Biochemist: What surface of the target does the binder cover?

Structural biologist: Mostly a helical stretch and neighbouring strands of an EthD family reductase from a Dehalococcoidia bacterium, where hydrophobic and charged side chains mingle. Every structure and outcome here is predicted, not measured.

Biochemist: The target sequence is: MSRQRFIYQLTIQCSPQMEAEFNKWYDEVHIPLVMRGGMLKAISRYKVTDAIETNVSKYLTVCEFEDRAAFEKWLASDILAEAKADREKTMGGKDVVWTSRAFYEPMARFGV

The starting nanobody, numbered sequentially along its chain, is: QVQLVESGGGLVQVGGSLRLSCVVSGSIFSGQEIGWYRQAPGKRREMVADIILLGYKLYAGSVKGRFTISRDNAKKTSYLQMNNVKPEDTGVYYCRLETQRSYWGQGTQVTVSS

Folding the sequences together gives this model.
């Protein structure tokens, strides 16, 4: 029986000049902060290598929650409020843009 | 061109109330994140209240129970109801609309007097 999680997916674009600063802050400050409290089960990050389509963002973030209830609890949390406050303090006005956001329910899993 | 216009600032006595408004034009409003931030002299701009994904509301700990954020999608307007104000609430209050980028208003001054 497949155990699939509720997904919150984001894409991020930034200027070449911002990449080092953004990735360091994101990995070392932002992600640890949003993961407090145990509502997020995992966060995976990916960088584009090849794009088939135009307007593909450079970075993909996949946030895994046990279910939608855990996701909505996280949305209402003081953890997220603190994370948004830190993002404004640290990255406000810089050339970093969250270009797409979507939520996904489990549907099917295929594998070995 | 996206414009955010704040109003309702001014002088208010400690313990009093004030209501701020932010009218948004030039952008889709419904479903977008809309919030209020403030900046006191010599301090960084900080989040006060924010309406985020799915309509959840976030508040800074310092304003919880005293401030209420709301929106009227038909008027493309966000409100910040400030009750039981304290001297530390003094500052310039900015409206923020977040889409794929942030848009800011010019700010409205709130001054809490004893």
């Amino acid at each position: 029986m497949s155990r699939q999680r509720f997904i919150y997916q984001l894409t991020i674009q930034c200027s070449p000049q911002m990449e080092a600063e953004f990735n360091k802050w994101y990995d070392e400050v932002h992600i640890p902060l949003v993961m407090r409290g145990g509502m997020l089960k995992a966060i995976s990050r990916y960088k584009v290598t090849d794009a088939i389509e135009t307007n593909v963002s450079k970075y993909l973030t996949v946030c895994e929650f046990e279910d939608r209830a855990a996701f909505e609890k996280w949305l209402a949390s003081d953890i997220l409020a603190e994370a948004k406050a830190d993002r404004e303090k640290t990255m406000g006005g810089k050339d970093v843009v969250w270009t797409s956001r979507a939520f996904y329910e489990p549907m099917a899993r295929f594998g070995v | 061109q996206v414009q955010l216009v704040e109003s309702g600032g001014g002088l208010v006595q400690v313990g009093g109330s004030l209501r701020l408004s932010c009218v948004v034009s030039g952008s889709i409003f419904s479903g977008q994140e809309i919030g209020w931030y403030r900046q006191a002299p010599g301090k960084r701009r900080e989040m006060v209240a924010d309406i985020i994904l799915l309509g959840y509301k976030l508040y800074a700990g310092s304003v919880k129970g005293r401030f209420t954020i709301s929106r009227d999608n038909a008027k493309k307007t966000s409100y910040l109801q400030m009750n039981n104000v304290k001297p530390e609430d003094t500052g310039v209050y900015y409206c923020r609309l977040e889409t794929q980028r942030s848009y800011w208003g010019q700010g409205t001054q709130v001054t809490v007097s004893s």

With that as the reference, what does binder Gly31 to Asn do? This CDR1 glycine makes no steady contact.

Structural biologist: Predicted affinity is essentially unchanged. Asn31 makes no lasting contact either, and the reference stays.

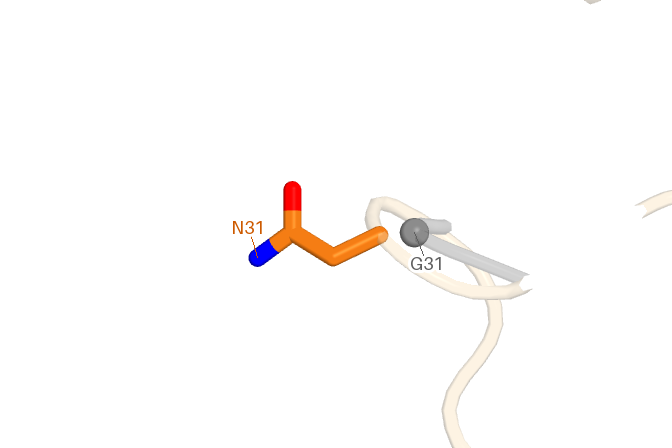
Gly31 to Asn, with no target residue near enough to draw; close-ups show old side chains gray, new ones orange and target residues blue. The close-ups each come from a single predicted structure, whose polar contacts are dashed; some don't hold up in repeat predictions, and the text doesn't count them.

Biochemist: What about Asp50 to Arg, Leu58 to His and Gln100 to Leu? In CDR2, Asp50 pairs with target Lys84 and Leu58 touches target Leu80 and Ala81. CDR3's Gln100 hydrogen-bonds to the target's Thr99 backbone.

Structural biologist: That mutant is predicted to bind far worse and cannot be placed reliably. Arginine may repel Lys84, though any of the mutations could contribute.

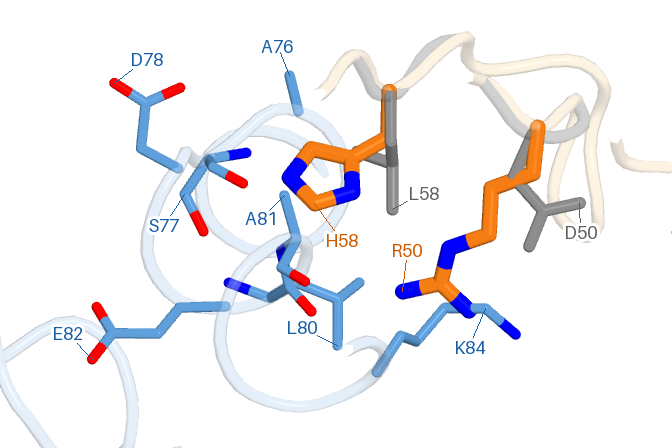
Leu58 to His and Asp50 to Arg, overlaid on the reference pose near target Leu80, Ala81 and Lys84.

Biochemist: And Leu54 to Val with Gln100 to Val? CDR2's Leu54 rests against target Glu72, Leu75 and Phe103, and Gln100 against target Thr99.

Structural biologist: Predicted affinity falls, and the pose is uncertain. Valine may be too short at 54, but it also lacks glutamine's hydrogen-bonding amide at 100.

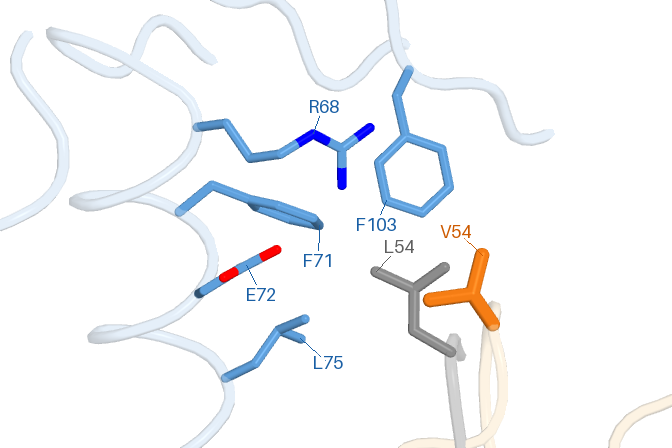
Leu54 to Val beside target Glu72, Leu75 and Phe103.

Biochemist: CDR2's Leu53 touches target Tyr8 and Leu75. What happens with Leu53 to Pro?

Structural biologist: It is predicted to bind better and becomes the reference. Pro53 meets target Phe103 instead. Framework Arg44 gains a hydrogen bond to the target's Lys89 backbone, and Arg45 a salt bridge to target Glu88, while Gln100 loses its hydrogen bond. Proline may stiffen the loop in a useful shape.

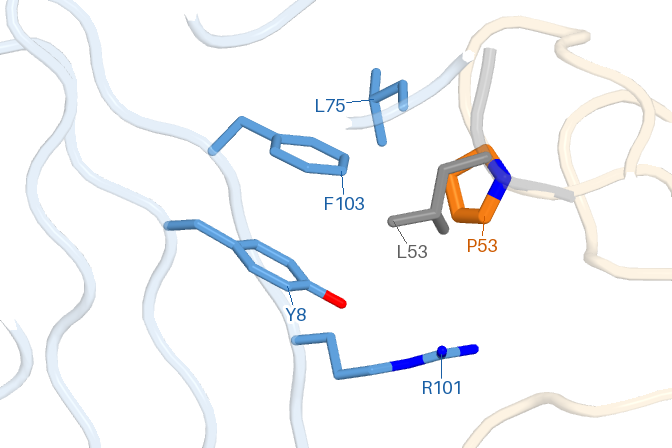
Leu53 to Pro among target Tyr8, Leu75, Arg101 and Phe103.

Biochemist: Take Tyr56 to Ile with Glu98 to Asp. CDR2's Tyr56 hydrogen-bonds to target Glu72 and covers Leu75 and Ala76. CDR3's Glu98 pairs with target Arg87 and touches Arg101.

Structural biologist: The pair comes out far behind in the prediction, with no dependable pose. Isoleucine cannot make that hydrogen bond, and aspartate may fall short of Arg87.

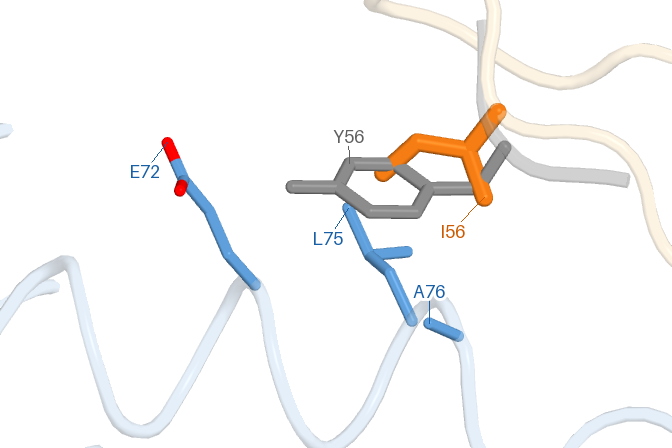
Tyr56 to Ile near target Glu72, Leu75 and Ala76.

Biochemist: And Tyr56 to Phe alone, removing just the hydroxyl that bonds to target Glu72?

Structural biologist: It is predicted to destabilize the complex severely. The ring still touches target Glu72 and Leu75, but the hydrogen bond is gone, as is Arg44's. The hydroxyl probably anchors CDR2.

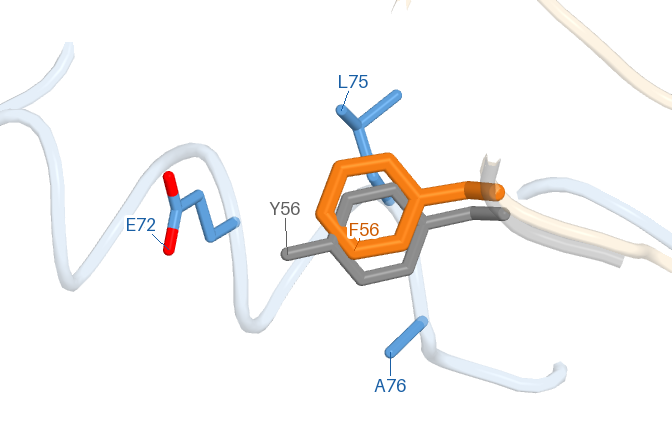
Tyr56 to Phe near target Glu72, Leu75 and Ala76.

Biochemist: How about Leu54 to Asp, Leu58 to Gln and Gln100 to Leu? Leu54 now contacts target Phe71 and Leu75, Leu58 contacts target Leu80, Ala81 and Lys84, and Gln100 only grazes a strand.

Structural biologist: Predicted affinity falls steeply, and no convincing pose emerges. Polar groups probably suit those largely hydrophobic patches poorly.

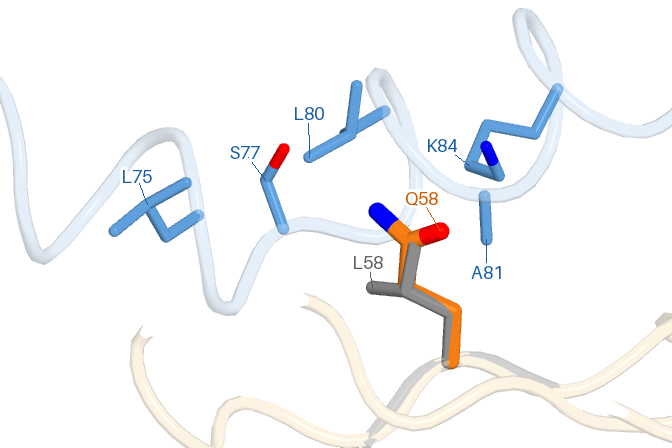
Leu58 to Gln, overlaid on the reference pose near target Leu80, Ala81 and Lys84.

Biochemist: Does Gly31 to Asn matter alongside Pro53? The glycine still has no steady partner.

Structural biologist: It is predicted to be tolerated, with no clear gain, so the reference holds. Asn31 finds no partner, although binder Glu98 adds a backbone hydrogen bond with target Arg101.

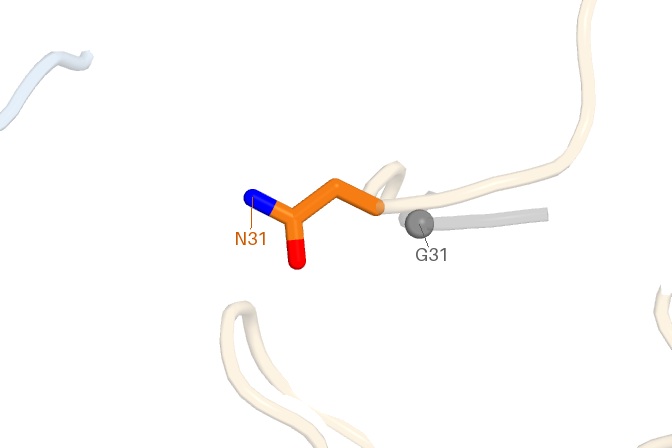
Gly31 to Asn, with no target residue close enough to show.

Biochemist: What of Glu33 to Pro with Tyr56 to His? CDR1's Glu33 bridges target Lys84 and Arg101, and Tyr56 bonds to target Glu72.

Structural biologist: Together they are predicted to be very damaging, and the placement is unreliable. Proline removes the charge, and histidine may not reach Glu72.

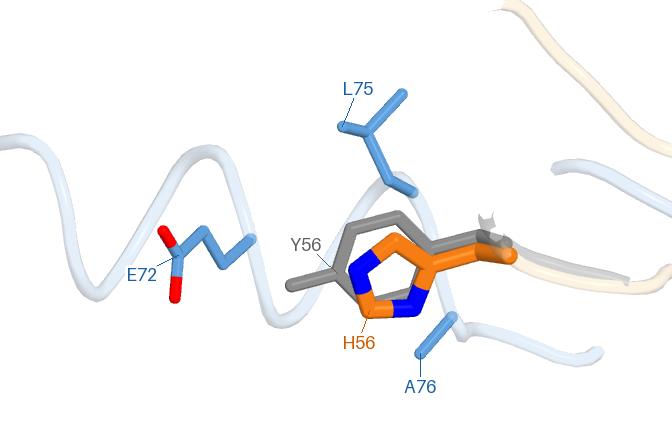
Tyr56 to His, overlaid on the reference pose near target Glu72, Leu75 and Ala76.

Biochemist: Consider Ile52 to Tyr, Leu54 to Tyr and Leu58 to Pro, all in CDR2. Ile52 sits against target Leu75 and Lys84, and the leucines cover the patches around target Leu75 and Leu80.

Structural biologist: This mutant is predicted to bind much worse, without a trustworthy pose. The rings may crowd the helix, or proline may distort the binder's strand.

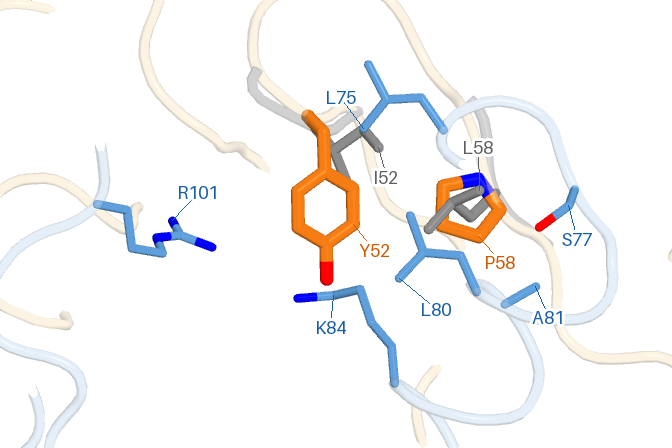
Ile52 to Tyr and Leu58 to Pro, overlaid on the reference pose near target Leu75, Leu80 and Lys84.

Biochemist: And Glu33 to Asp, Ile52 to Val and Thr99 to Ala? Glu33 pairs with target Lys84 and Arg101, Ile52 touches target Leu75 and Lys84, and the binder's Thr99, in CDR3, brushes target Trp98.

Structural biologist: Predicted affinity rises sharply, making this the reference. Asp33 and Val52 keep the same partners, and Ala99 remains peripheral. Binder Leu54 gains contact with target Glu72, and Leu58 trades target Lys84 for Ala76. Shorter side chains may allow a snugger fit, but no single mutation can be credited.

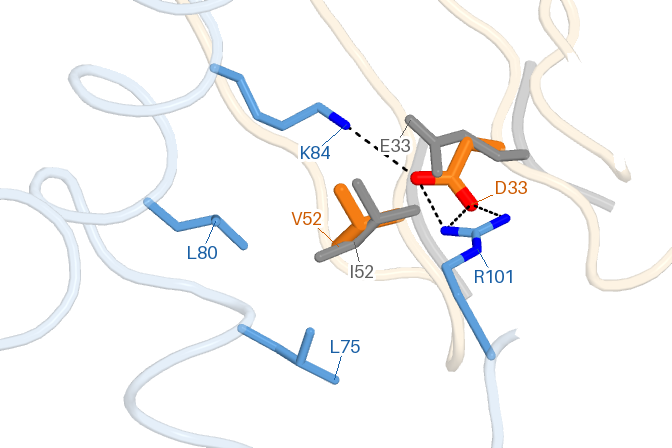
Ile52 to Val and Glu33 to Asp near target Leu75, Lys84 and Arg101.

Biochemist: What does Leu54 to Arg do? The leucine lies against target Glu72, Leu75 and Phe103.

Structural biologist: It comes out far behind in the prediction, with the pose unresolved. Despite the nearby glutamate, a long, charged side chain seems a poor match for Leu75 and Phe103.

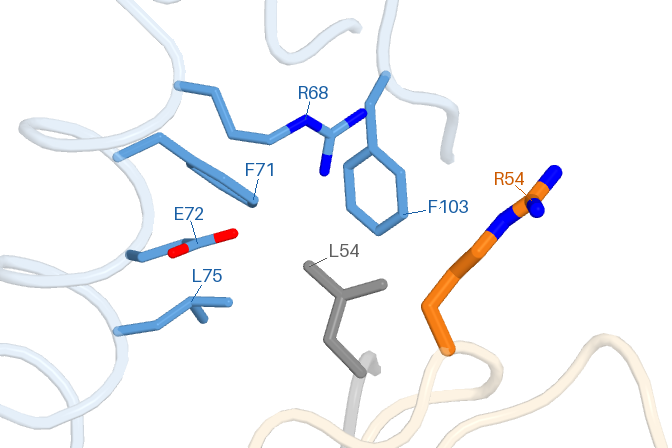
Leu54 to Arg beside target Glu72, Leu75 and Phe103.

Biochemist: And Asp50 to Ile with Tyr56 to Phe? Their polar partners are target Lys84 and Glu72, respectively.

Structural biologist: Predicted affinity drops heavily, and no pose is credible. Neither polar bond can form. Phe56 was costly alone, so the isoleucine's share is unclear.

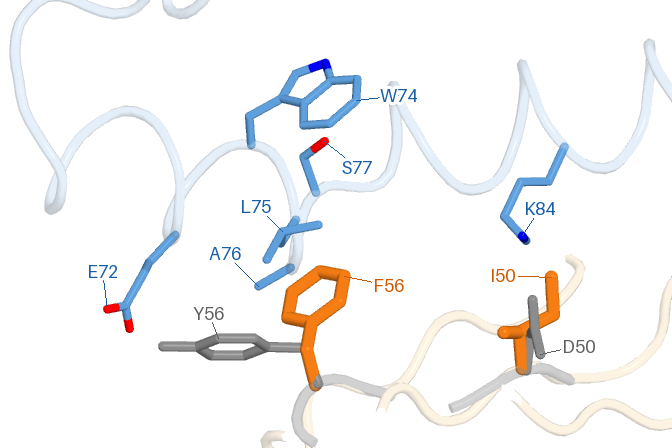
Tyr56 to Phe and Asp50 to Ile, overlaid on the reference pose near target Glu72, Leu75 and Lys84.

Biochemist: How does Leu54 to Phe with Tyr59 to Trp fare? Leu54 occupies the patch by target Leu75 and Phe103, while CDR2's Tyr59 skims target Ala81.

Structural biologist: It is predicted to bind far worse. Phe54 touches target Arg68, Phe71 and Leu75, losing Glu72 and Phe103, and Trp59 makes no steady contact. Shape may matter at 54 as well as hydrophobicity, though the tryptophan could contribute.

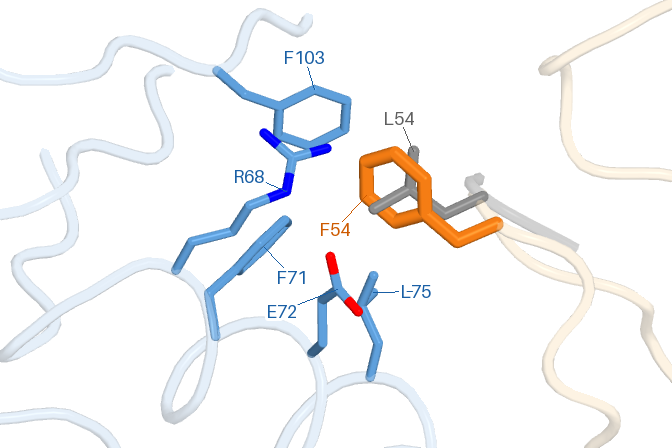
Leu54 to Phe among target Arg68, Phe71, Leu75 and Phe103.

Biochemist: What about Leu54 to Gln with Tyr56 to Phe? Both original residues contact target Glu72 and Leu75.

Structural biologist: They are predicted to destabilize the complex greatly, leaving its geometry uncertain. The missing hydroxyl could suffice, and glutamine probably suits the hydrophobic patch poorly.

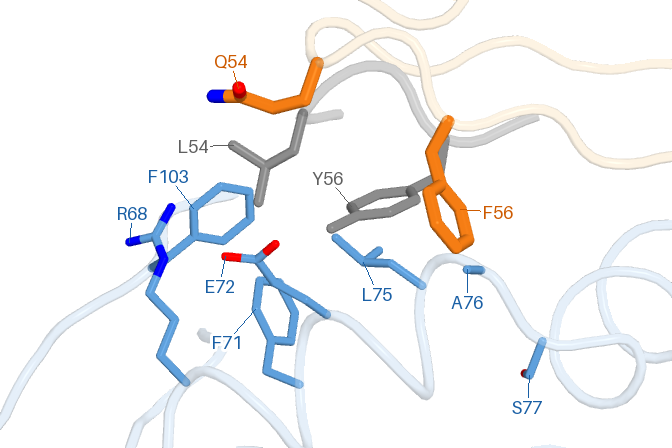
Tyr56 to Phe and Leu54 to Gln, overlaid on the reference pose near target Glu72, Leu75 and Phe103.

Biochemist: And Phe29 to Asn with Gly31 to Asn? Neither CDR1 residue steadily touches the target.

Structural biologist: The pair is predicted to be advantageous and becomes the reference. Neither asparagine makes a steady contact, so the interface doesn't explain it. Asn31 alone was neutral in earlier backgrounds, which hints at Asn29 without isolating it.

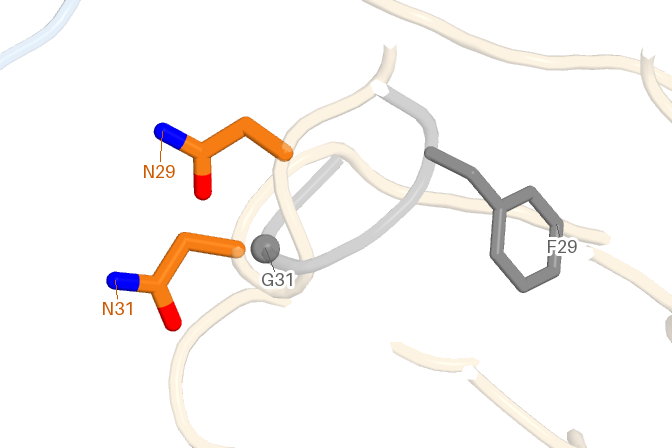
Gly31 to Asn and Phe29 to Asn, with no target residue near enough to draw.

Biochemist: Which design is best overall?

Structural biologist: That one, carrying Asn29, Asn31, Asp33, Val52, Pro53 and Ala99. It is predicted to bind far better than the start, with a confidently modelled interface.

Its sequence is: QVQLVESGGGLVQVGGSLRLSCVVSGSINSNQDIGWYRQAPGKRREMVADIVPLGYKLYAGSVKGRFTISRDNAKKTSYLQMNNVKPEDTGVYYCRLEAQRSYWGQGTQVTVSS

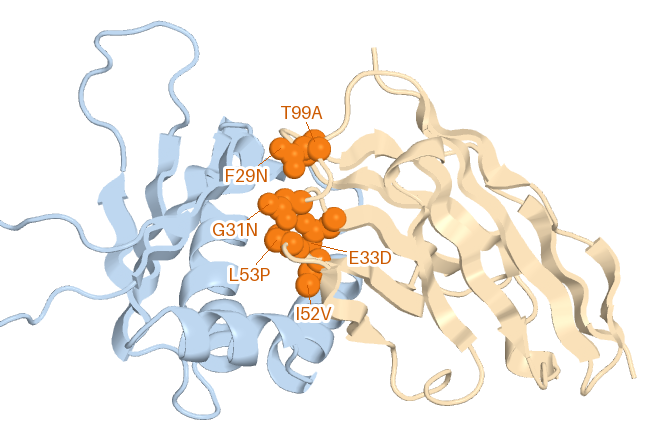
The final complex, with the target pale blue, the binder pale orange and side chains that differ from the start as orange spheres.

Biochemist: So what does this target want from a binder?

Structural biologist: The predictions favor acidic side chains at binder positions 33, 50 and 98, facing target Lys84, Arg87 and Arg101. They favor compact hydrophobic Val52, Pro53, Leu54 and Leu58 over target Leu75, Leu80 and Phe103, with Tyr56 donating a hydrogen bond to target Glu72. Framework Tyr37, Arg45 and Trp104 surround target Glu88, and Lys64 pairs with target Asp78.

The clearest things to avoid are losing the Tyr56 hydroxyl and putting arginine at 54. Other replacements at 54 or 58, and removal of the acids at 33 or 50, also fare badly in the predictions, though only in combination with other mutations.